Designing a nanobody against a UspA domain protein

The binder covers a patch of helix and loops on a UspA domain-containing protein from Oleidesulfovibrio. The helix displays hydrophobic side chains among glutamates, and the loops add exposed leucines, an isoleucine and a proline. All structures and outcomes here are predictions, with no experiment behind them.

Target sequence: MAFKKILLAVDGSSNSRFAMRHAVALARCSEGQVVLMHCFGEVPNLIGGAARTEIAAEMHKNAEEMIQVFREDLEREGVKFTVRIEHGKPSDTIVEVADDEKCDVIVMGSRGLNDFEGMLLGSVAHRVLSMSGVPVLVSR

Starting nanobody: QVQLQESGGGLVQAGGSLRLSCAASGSISSIYSMTWYRQAPGKQREWVATMFRGNRALYASSVEGRFTLSRDNAKNTVYLQMNSLKPEDTAVYYCNLLYGSGPYWGQGTQVTVSS

Computed backbone of the complex, before any changes:
Amino acid sequence: MAFKKILLAVDGSSNSRFAMRHAVALARCSEGQVVLMHCFGEVPNLIGGAARTEIAAEMHKNAEEMIQVFREDLEREGVKFTVRIEHGKPSDTIVEVADDEKCDVIVMGSRGLNDFEGMLLGSVAHRVLSMSGVPVLVSR
Amino acid sequence: QVQLQESGGGLVQAGGSLRLSCAASGSISSIYSMTWYRQAPGKQREWVATMFRGNRALYASSVEGRFTLSRDNAKNTVYLQMNSLKPEDTAVYYCNLLYGSGPYWGQGTQVTVSS
């Protein structure tokens, strides 16, 4: 066993920071590495023309800035890691990246930016749990 | 999921001002990106403005220079300050998350600009 290649999926919510701490702990125990991943969405269909291009560029820039915080934290913790910034449906993308990178565990927050405060398990986490072929650590 | 509530609409004369609010609730510490749309009677819903992380904003050409986005992170609220209002700004205004894929359009807030 293992847990030597850990997918850490983050979205900038407070639960993502808890998830990061758990991924660091696993990587240290296993002497493994982290695949740090963020998935951002598509430009809404209602936005067209030149504005679409500007918004797409800004969405990517926002994703880079958000993930940079986690990159810095992982560097500070001395954990080996790589970075994946993706766009699309988060749940599908998380499972696909975990498979592609041959991760043996997925670590993520229980709720993301779009989830209601009283919810115990967000929609992305629920779908990842149902689709994943590897253990999923849901952090709260 | 995050719940969004629009408010601040009303009836105003041309040239006047209104401030719309989009308030978010949930366990997340802040809303990073939000988008305003509007739908006038008989027209398709159209993009108005987007607020990005770090208070950067983009505006549709029809409102640029007249509308301004701002945010209050403590209240998880984004504001749309609408100045120099024109009758063609009359619409129901909706907010939604930029990165959210949820289909949850609220009832919006009505803005009516009389000439």
């Amino acid at each position: 066993m293992a847990f030597k290649k850990i997918l850490l999926a983050v979205d900038g919510s407070s639960n993502s920071r808890f998830a990061m701490r758990h991924a660091v702990a696993l990587a240290r125990c296993s002497e493994g590495q982290v695949v740090l991943m963020h998935c951002f969405g598509e430009v809404p269909n209602l936005i067209g023309g030149a504005a679409r291009t500007e918004i797409a560029a800004e969405m990517h820039k926002n994703a880079e800035e958000m993930i940079q915080v986690f990159r810095e934290d992982l560097e500070r913790e001395g954990v080996k890691f790589t970075v994946r910034i993706e766009h699309g449906k988060p749940s599908d993308t998380i499972v696909e990246v975990a498979d592609d990178e041959k991760c043996d565990v997925i670590v993520m927050g229980s709720r993301g930016l779009n989830d209601f405060e009283g919810m115990l398990l967000g929609s992305v986490a629920h779908r990842v749990l149902s689709m994943s072929g590897v253990p999923v650590l849901v952090s709260r | 999921q995050v719940q969004l509530q629009e408010s601040g609409g009303g009836l105003v004369q041309a040239g006047g001002s209104l401030r719309l609010s989009c308030a978010a609730s949930g366990s997340i510490s802040s809303i990073y990106s939000m988008t305003w749309y509007r739908q006038a009677p008989g027209k398709q819903r159209e993009w108005v403005a987007t607020m990005f992380r770090g208070n950067r904003a983009l505006y549709a050409s029809s409102v640029e220079g007249r509308f301004t986005l701002s945010r209050d992170n403590a209240k998880n609220t984004v504001y749309l300050q609408m100045n120099s209002l024109k009758p063609e700004d009359t619409a129901v205004y909706y907010c939604n998350l930029l990165y959210g894929s949820g289909p949850y359009w609220g009832q919006g807030t009505q803005v009516t600009v009389s000439s």

Numbering runs sequentially along each chain and follows no antibody scheme. At the start, the nanobody's framework residues Tyr37, Arg45, Trp47 and Trp105 gather around target Leu46 and Ile47. Of its binding loops, CDR1 reaches target Leu113, CDR2 lies along the helix around Ile55 and Glu58, and CDR3 meets target Phe40, Pro44 and Met59. Each design is made from the best design so far.

The first design changes Ser27 to Arg, Arg56 to Lys and Tyr99 to Leu, and it underperforms in silico. Originally Ser27 touches target Glu117, Arg56 forms a salt bridge with target Glu58, and Tyr99 rests on target Phe40 and Met59. The mutant cannot be placed reliably, so the cause stays open.

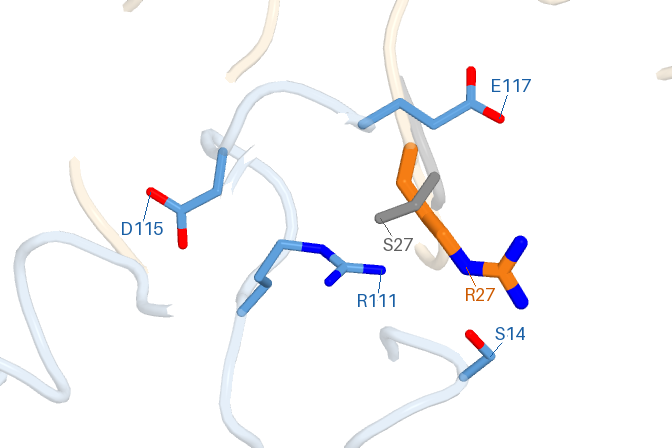
Ser27 to Arg, overlaid on the earlier pose, with the old side chain gray, the new one orange and target residues, including Asp115 and Glu117, blue. These views use one predicted model apiece and draw its polar contacts as dashes; the discussion ignores those that don't recur across predictions.

With Ser27 to Ala, Phe52 to Pro and Tyr99 to Val, the nanobody is predicted to bind worse. It gives up aromatic rings, including that of Phe52 against target Ile55, Glu58 and Asn62, and finds no clear pose. Lost packing or a loop constrained by proline could be responsible.

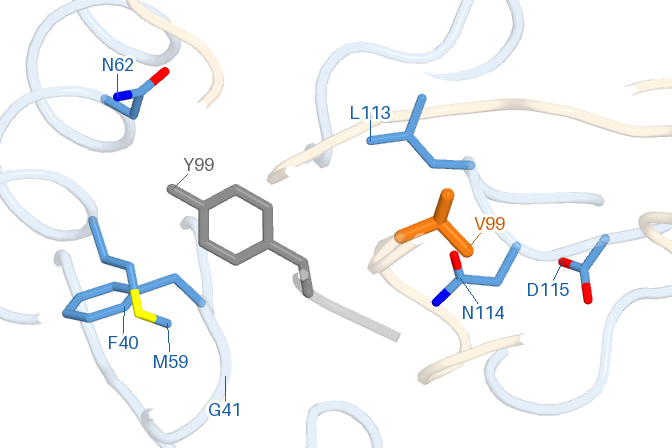
Tyr99 to Val, overlaid on the earlier pose near target Phe40 and Met59.

Changing Arg56 to Phe and Ser101 to His gives a design that outperforms the start in silico. Phe56 still lies against target Glu58, so the salt bridge appears dispensable. Position 101 trades a glancing contact with target Asn114 for one with Pro90. Either mutation could supply the gain, and both are kept.

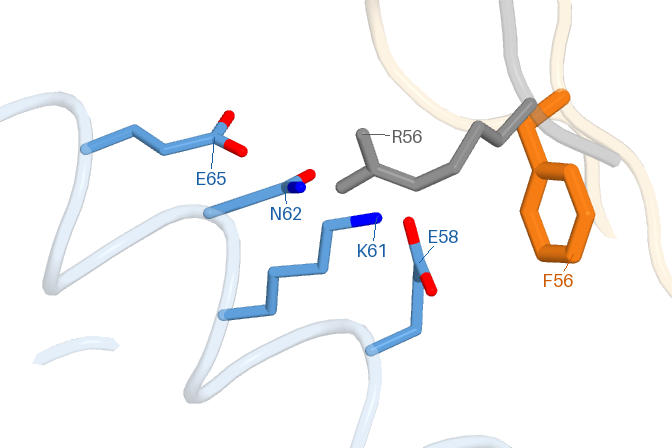
Arg56 to Phe beside target Glu58 and Lys61.

Tyr32 to Gly, made alone, is predicted to bind worse than the best design so far. The tyrosine covers target Leu113, and without it the pose is uncertain. Glycine removes that packing and may also loosen CDR1.

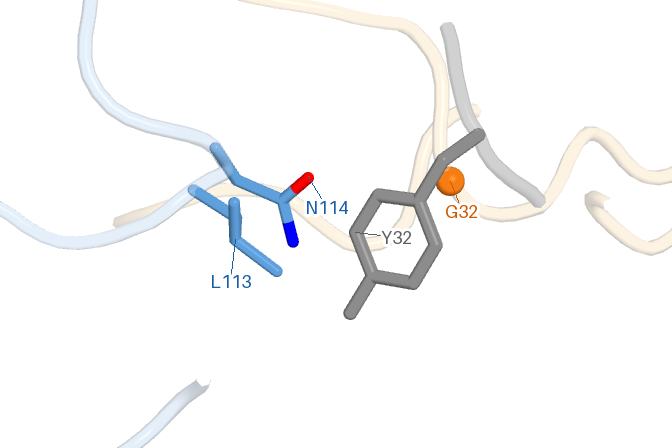
Tyr32 to Gly, overlaid on the earlier pose near target Leu113 and Asn114.

Pairing Leu98 to Ile with Pro103 to Glu underperforms badly in silico. Leu98 sits against target Pro44, while Pro103 has no lasting contact. Isoleucine branches nearer the backbone and may fit poorly, but there is no dependable pose to confirm this.

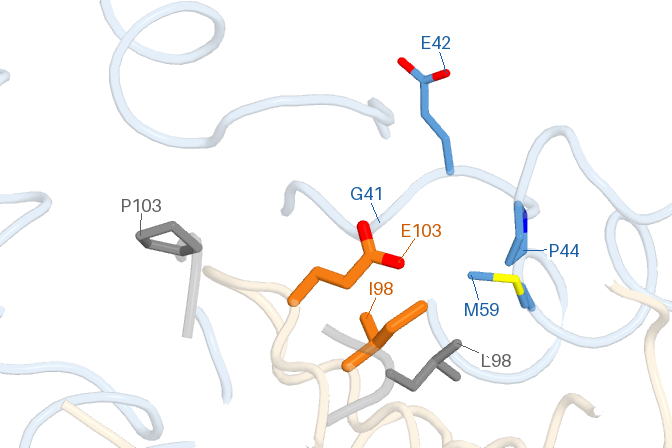
Leu98 to Ile and Pro103 to Glu, with target Pro44 and Met59.

Next, Tyr99 to Arg on its own underperforms in silico. A charged side chain replaces the ring on target Phe40 and Met59, and no convincing pose emerges. These nonpolar neighbours probably offer little compensation for burying a charge.

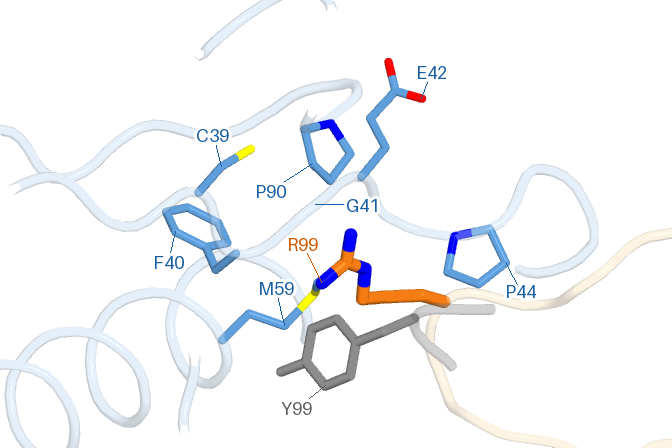
Tyr99 to Arg near target Phe40 and Met59.

A design with Thr50 to Ile and Pro103 to Glu is predicted to bind better, and both mutations carry forward. Ile50 keeps the contact with target Ile55 and is plausibly a better hydrophobic match. Glu103 makes no stable contact, and its acceptance here casts suspicion on Ile98 in the earlier pair. The pose also shifts: Tyr99 leaves target Phe40 and Met59 to take over Leu113 from the binder's Tyr32, and His101 hydrogen bonds to the backbone of target Cys39.

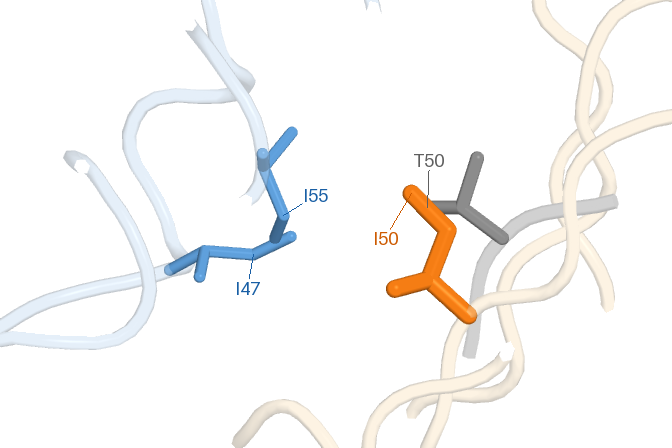
Thr50 to Ile beside target Ile47 and Ile55.

Mutating Phe52 to Ala and Tyr99 to Asn leaves a nanobody predicted to bind far worse. In a different pose, Ala52 retains target Met59 but loses Ile55 and Glu58. Asn99 keeps neither the packing on target Leu113 nor the backbone hydrogen bond to Asn114. The smaller side chains seem unable to hold the old arrangement.

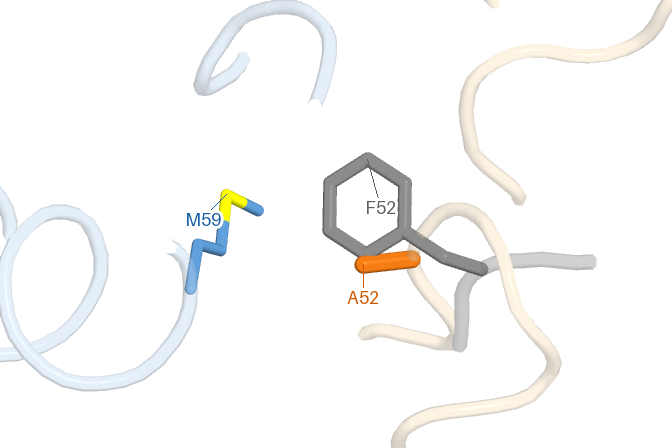
Phe52 to Ala near target Met59, with the old binder overlaid on the new pose.

Together, Ile50 to Arg, Gly100 to Asp and Gly102 to Met underperform by a wide margin in silico. Beforehand, Ile50 meets target Ile55, Gly100 grazes target Leu113 and Asn114, and the Gly102 backbone bonds to that asparagine. The mutant has no trustworthy pose, perhaps because it puts charge on a hydrophobic patch and bulk into a close-fitting loop.

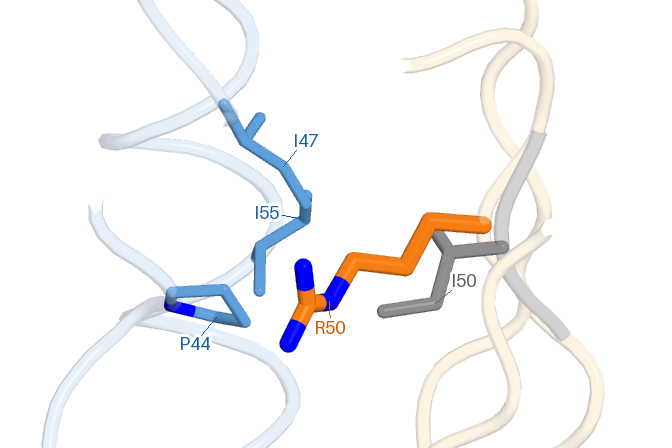
Ile50 to Arg, overlaid on the earlier pose near target Pro44, Ile47 and Ile55.

Tyr32 to Phe with Gly100 to Asn is predicted to bind much worse. Tyr32 has no regular partner by now, Gly100 only brushes the target, and the new pose is unresolved, so contacts explain little. CDR3 may need a backbone shape that favors glycine.

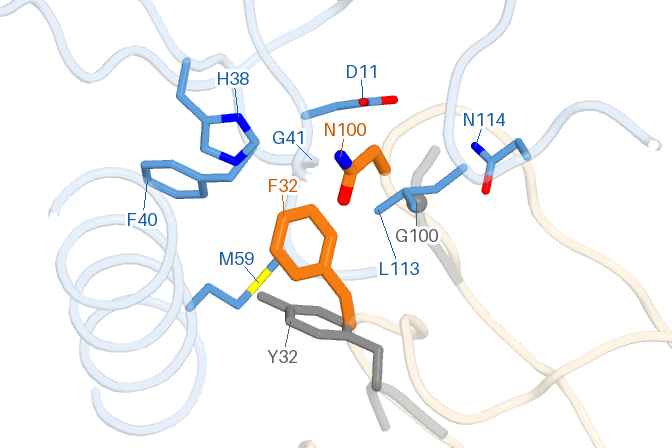
Gly100 to Asn and Tyr32 to Phe, with target Leu113 and Asn114.

The design carrying Leu98 to Val and His101 to Ile strongly underperforms in silico. Leu98 contacts target Pro44, while His101 nestles against target Cys39, Phe40 and Pro90 and hydrogen bonds to Cys39 and Asn114. Valine is shorter than leucine, and isoleucine lacks histidine's polar ring. Either change might explain why no settled pose appears.

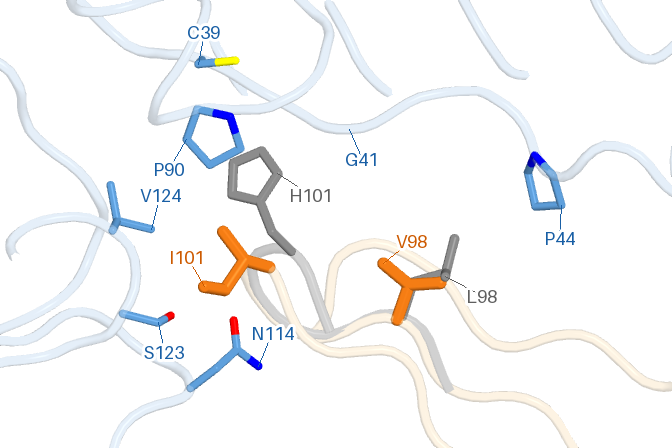
His101 to Ile and Leu98 to Val, overlaid on the earlier pose near target Cys39, Pro44 and Pro90.

After Gly100 to Phe and Tyr104 to Asn, predicted binding is far worse. Phe100 leans on target Asn114, but that residue loses its hydrogen bonds with binder position 104 and the Tyr99 backbone. As the pose moves, His101 also loses its bond to target Cys39. New packing apparently cannot replace this polar network.

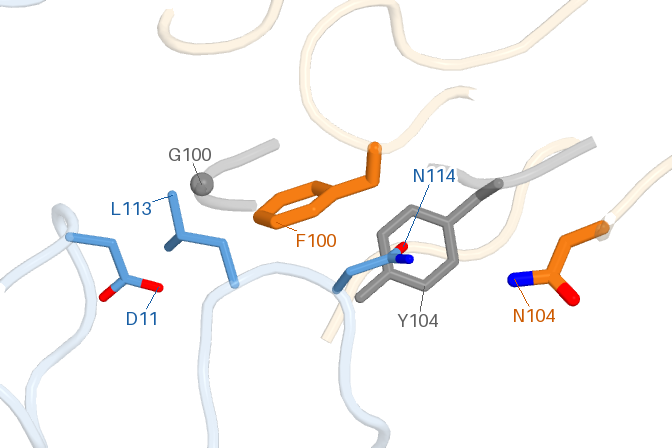
Gly100 to Phe and Tyr104 to Asn near target Leu113 and Asn114, with the old binder overlaid on the new pose.

Combining Ser33 to Met, Arg53 to Ser and Leu58 to Ile outperforms the best design so far in silico, and all three are kept. Met33 reaches target Pro44 and Ile55, where serine had no steady contact. Ser53 gives up a salt bridge with target Glu65, and Ile58 holds target Ala51 and Ile55 while releasing Glu54. Ile50 also gains target Ile47. Fuller hydrophobic coverage is a likely explanation, though no mutation is tested alone.

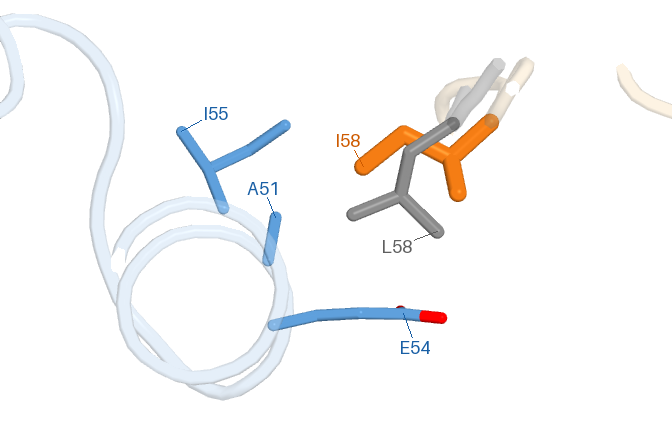
Leu58 to Ile beside target Ala51, Glu54 and Ile55.

Phe52 to Thr plus His101 to Met is predicted to bind much worse. Thr52 touches target Ile55 and Glu58 but loses Met59 and Asn62. Met101 abandons the histidine's partners for target Ser123, and in the shifted pose the Tyr99 and Gly102 backbones lose target Asn114. Dislodging CDR3 may be the main cost.

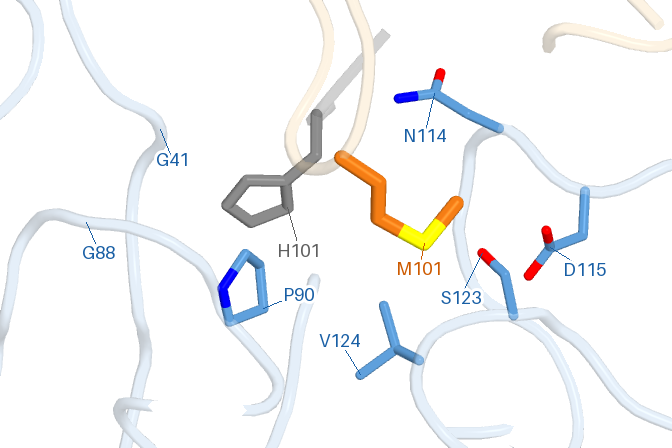
His101 to Met among target Pro90, Asn114 and Ser123.

Taking Phe56 to Asn and Ile58 to Leu underperforms in silico. Asn56 hydrogen bonds to target Glu58 in place of ring packing on Glu54 and Glu58. The binder's Leu58 touches target Glu54 instead of Ala51 and Ile55. An exposed hydrogen bond competes with water and probably does not repay the lost packing.

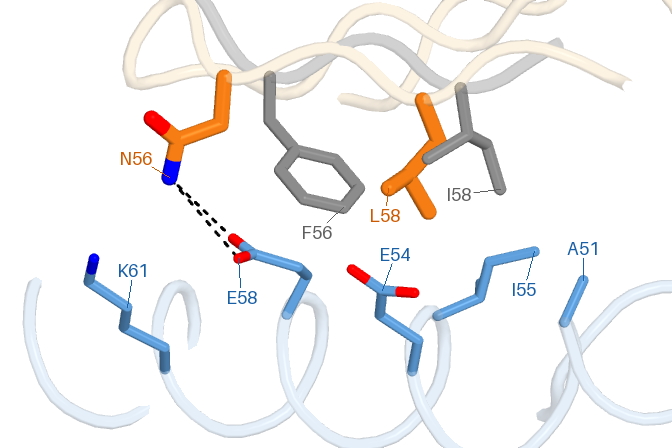
Ile58 to Leu and Phe56 to Asn along target Ala51, Glu54, Ile55 and Glu58.

With Ser30 to Leu, Thr35 to Val and Phe56 to Ala, the design underperforms heavily in silico. Leu30 finds no stable partner, and Val35 settles against target Ile47. Ala56 loses target Glu54 and Glu58, while Phe52 and Ile58 also shed helix contacts, suggesting that the Phe56 ring helps seat CDR2.

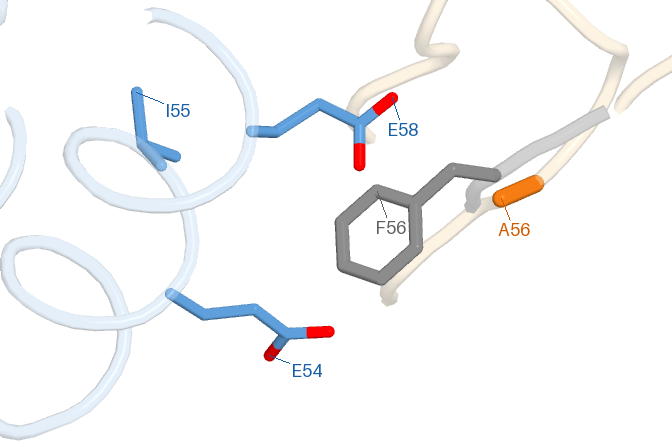
Phe56 to Ala beside target Glu54, Ile55 and Glu58.

Phe52 to Leu alone performs about the same in silico and is not adopted. Leucine keeps target Glu58 but loses Met59 and Asn62, so neither those contacts nor an aromatic ring seems essential here.

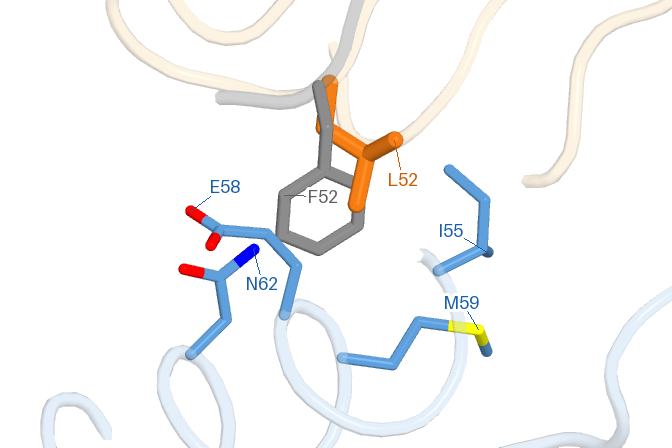
Phe52 to Leu near target Glu58, Met59 and Asn62.

The single mutation Ile31 to Asn is predicted to bind better and is kept. Isoleucine has no consistent contact, whereas Asn31 rests against target Asn62. Ser30 gains target Leu113, although Phe52 loses target Asn62 and Phe56 loses target Glu54. An amide plausibly suits this polar edge, even without a modelled hydrogen bond.

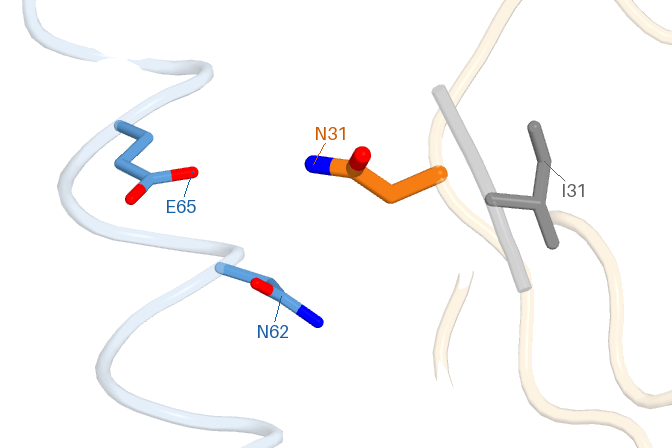
Ile31 to Asn beside target Asn62 and Glu65.

This last design is the best overall, with a confidently modelled interface, and is predicted to bind far better than the start. It carries Asn31, Met33, Ile50, Ser53, Phe56, Ile58, His101 and Glu103.

Final nanobody: QVQLQESGGGLVQAGGSLRLSCAASGSISSNYMMTWYRQAPGKQREWVAIMFSGNFAIYASSVEGRFTLSRDNAKNTVYLQMNSLKPEDTAVYYCNLLYGHGEYWGQGTQVTVSS

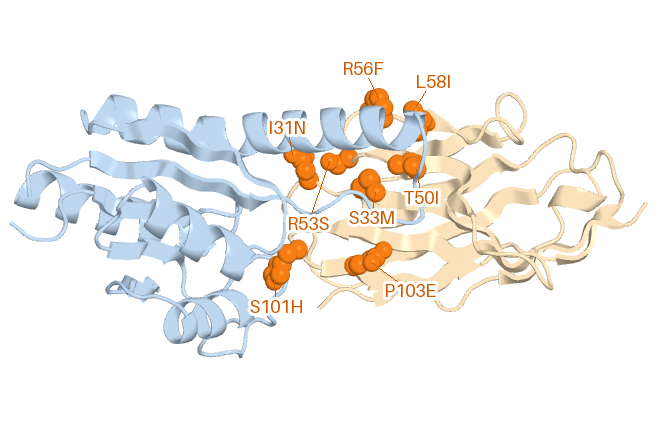
The final complex, with the target pale blue, the binder pale orange and side chains that differ from the start as orange spheres.

The predictions favor a binder that covers target Pro44, Leu46, Ile47, Ala51 and Ile55 with mostly hydrophobic side chains: Met33, Ile50, Ile58 and Leu98, supported by framework Tyr37, Arg45 and Trp47. Against target Glu58 they favor Phe at binder position 56 and Phe or Leu at 52, and salt bridges to the helix appear unnecessary. At the polar edge, Asn31 suits target Asn62.

In CDR3 they favor Tyr99 on target Leu113, glycine at 100 and 102, and His101 by target Pro90, with Tyr104 and the loop's backbone hydrogen bonding to target Asn114. They argue against arginine at binder positions 50 or 99, small side chains at 52 or 56, branching near the backbone at 98, and replacing the CDR3 glycines, though most of these cautions rest on mutations made in combination.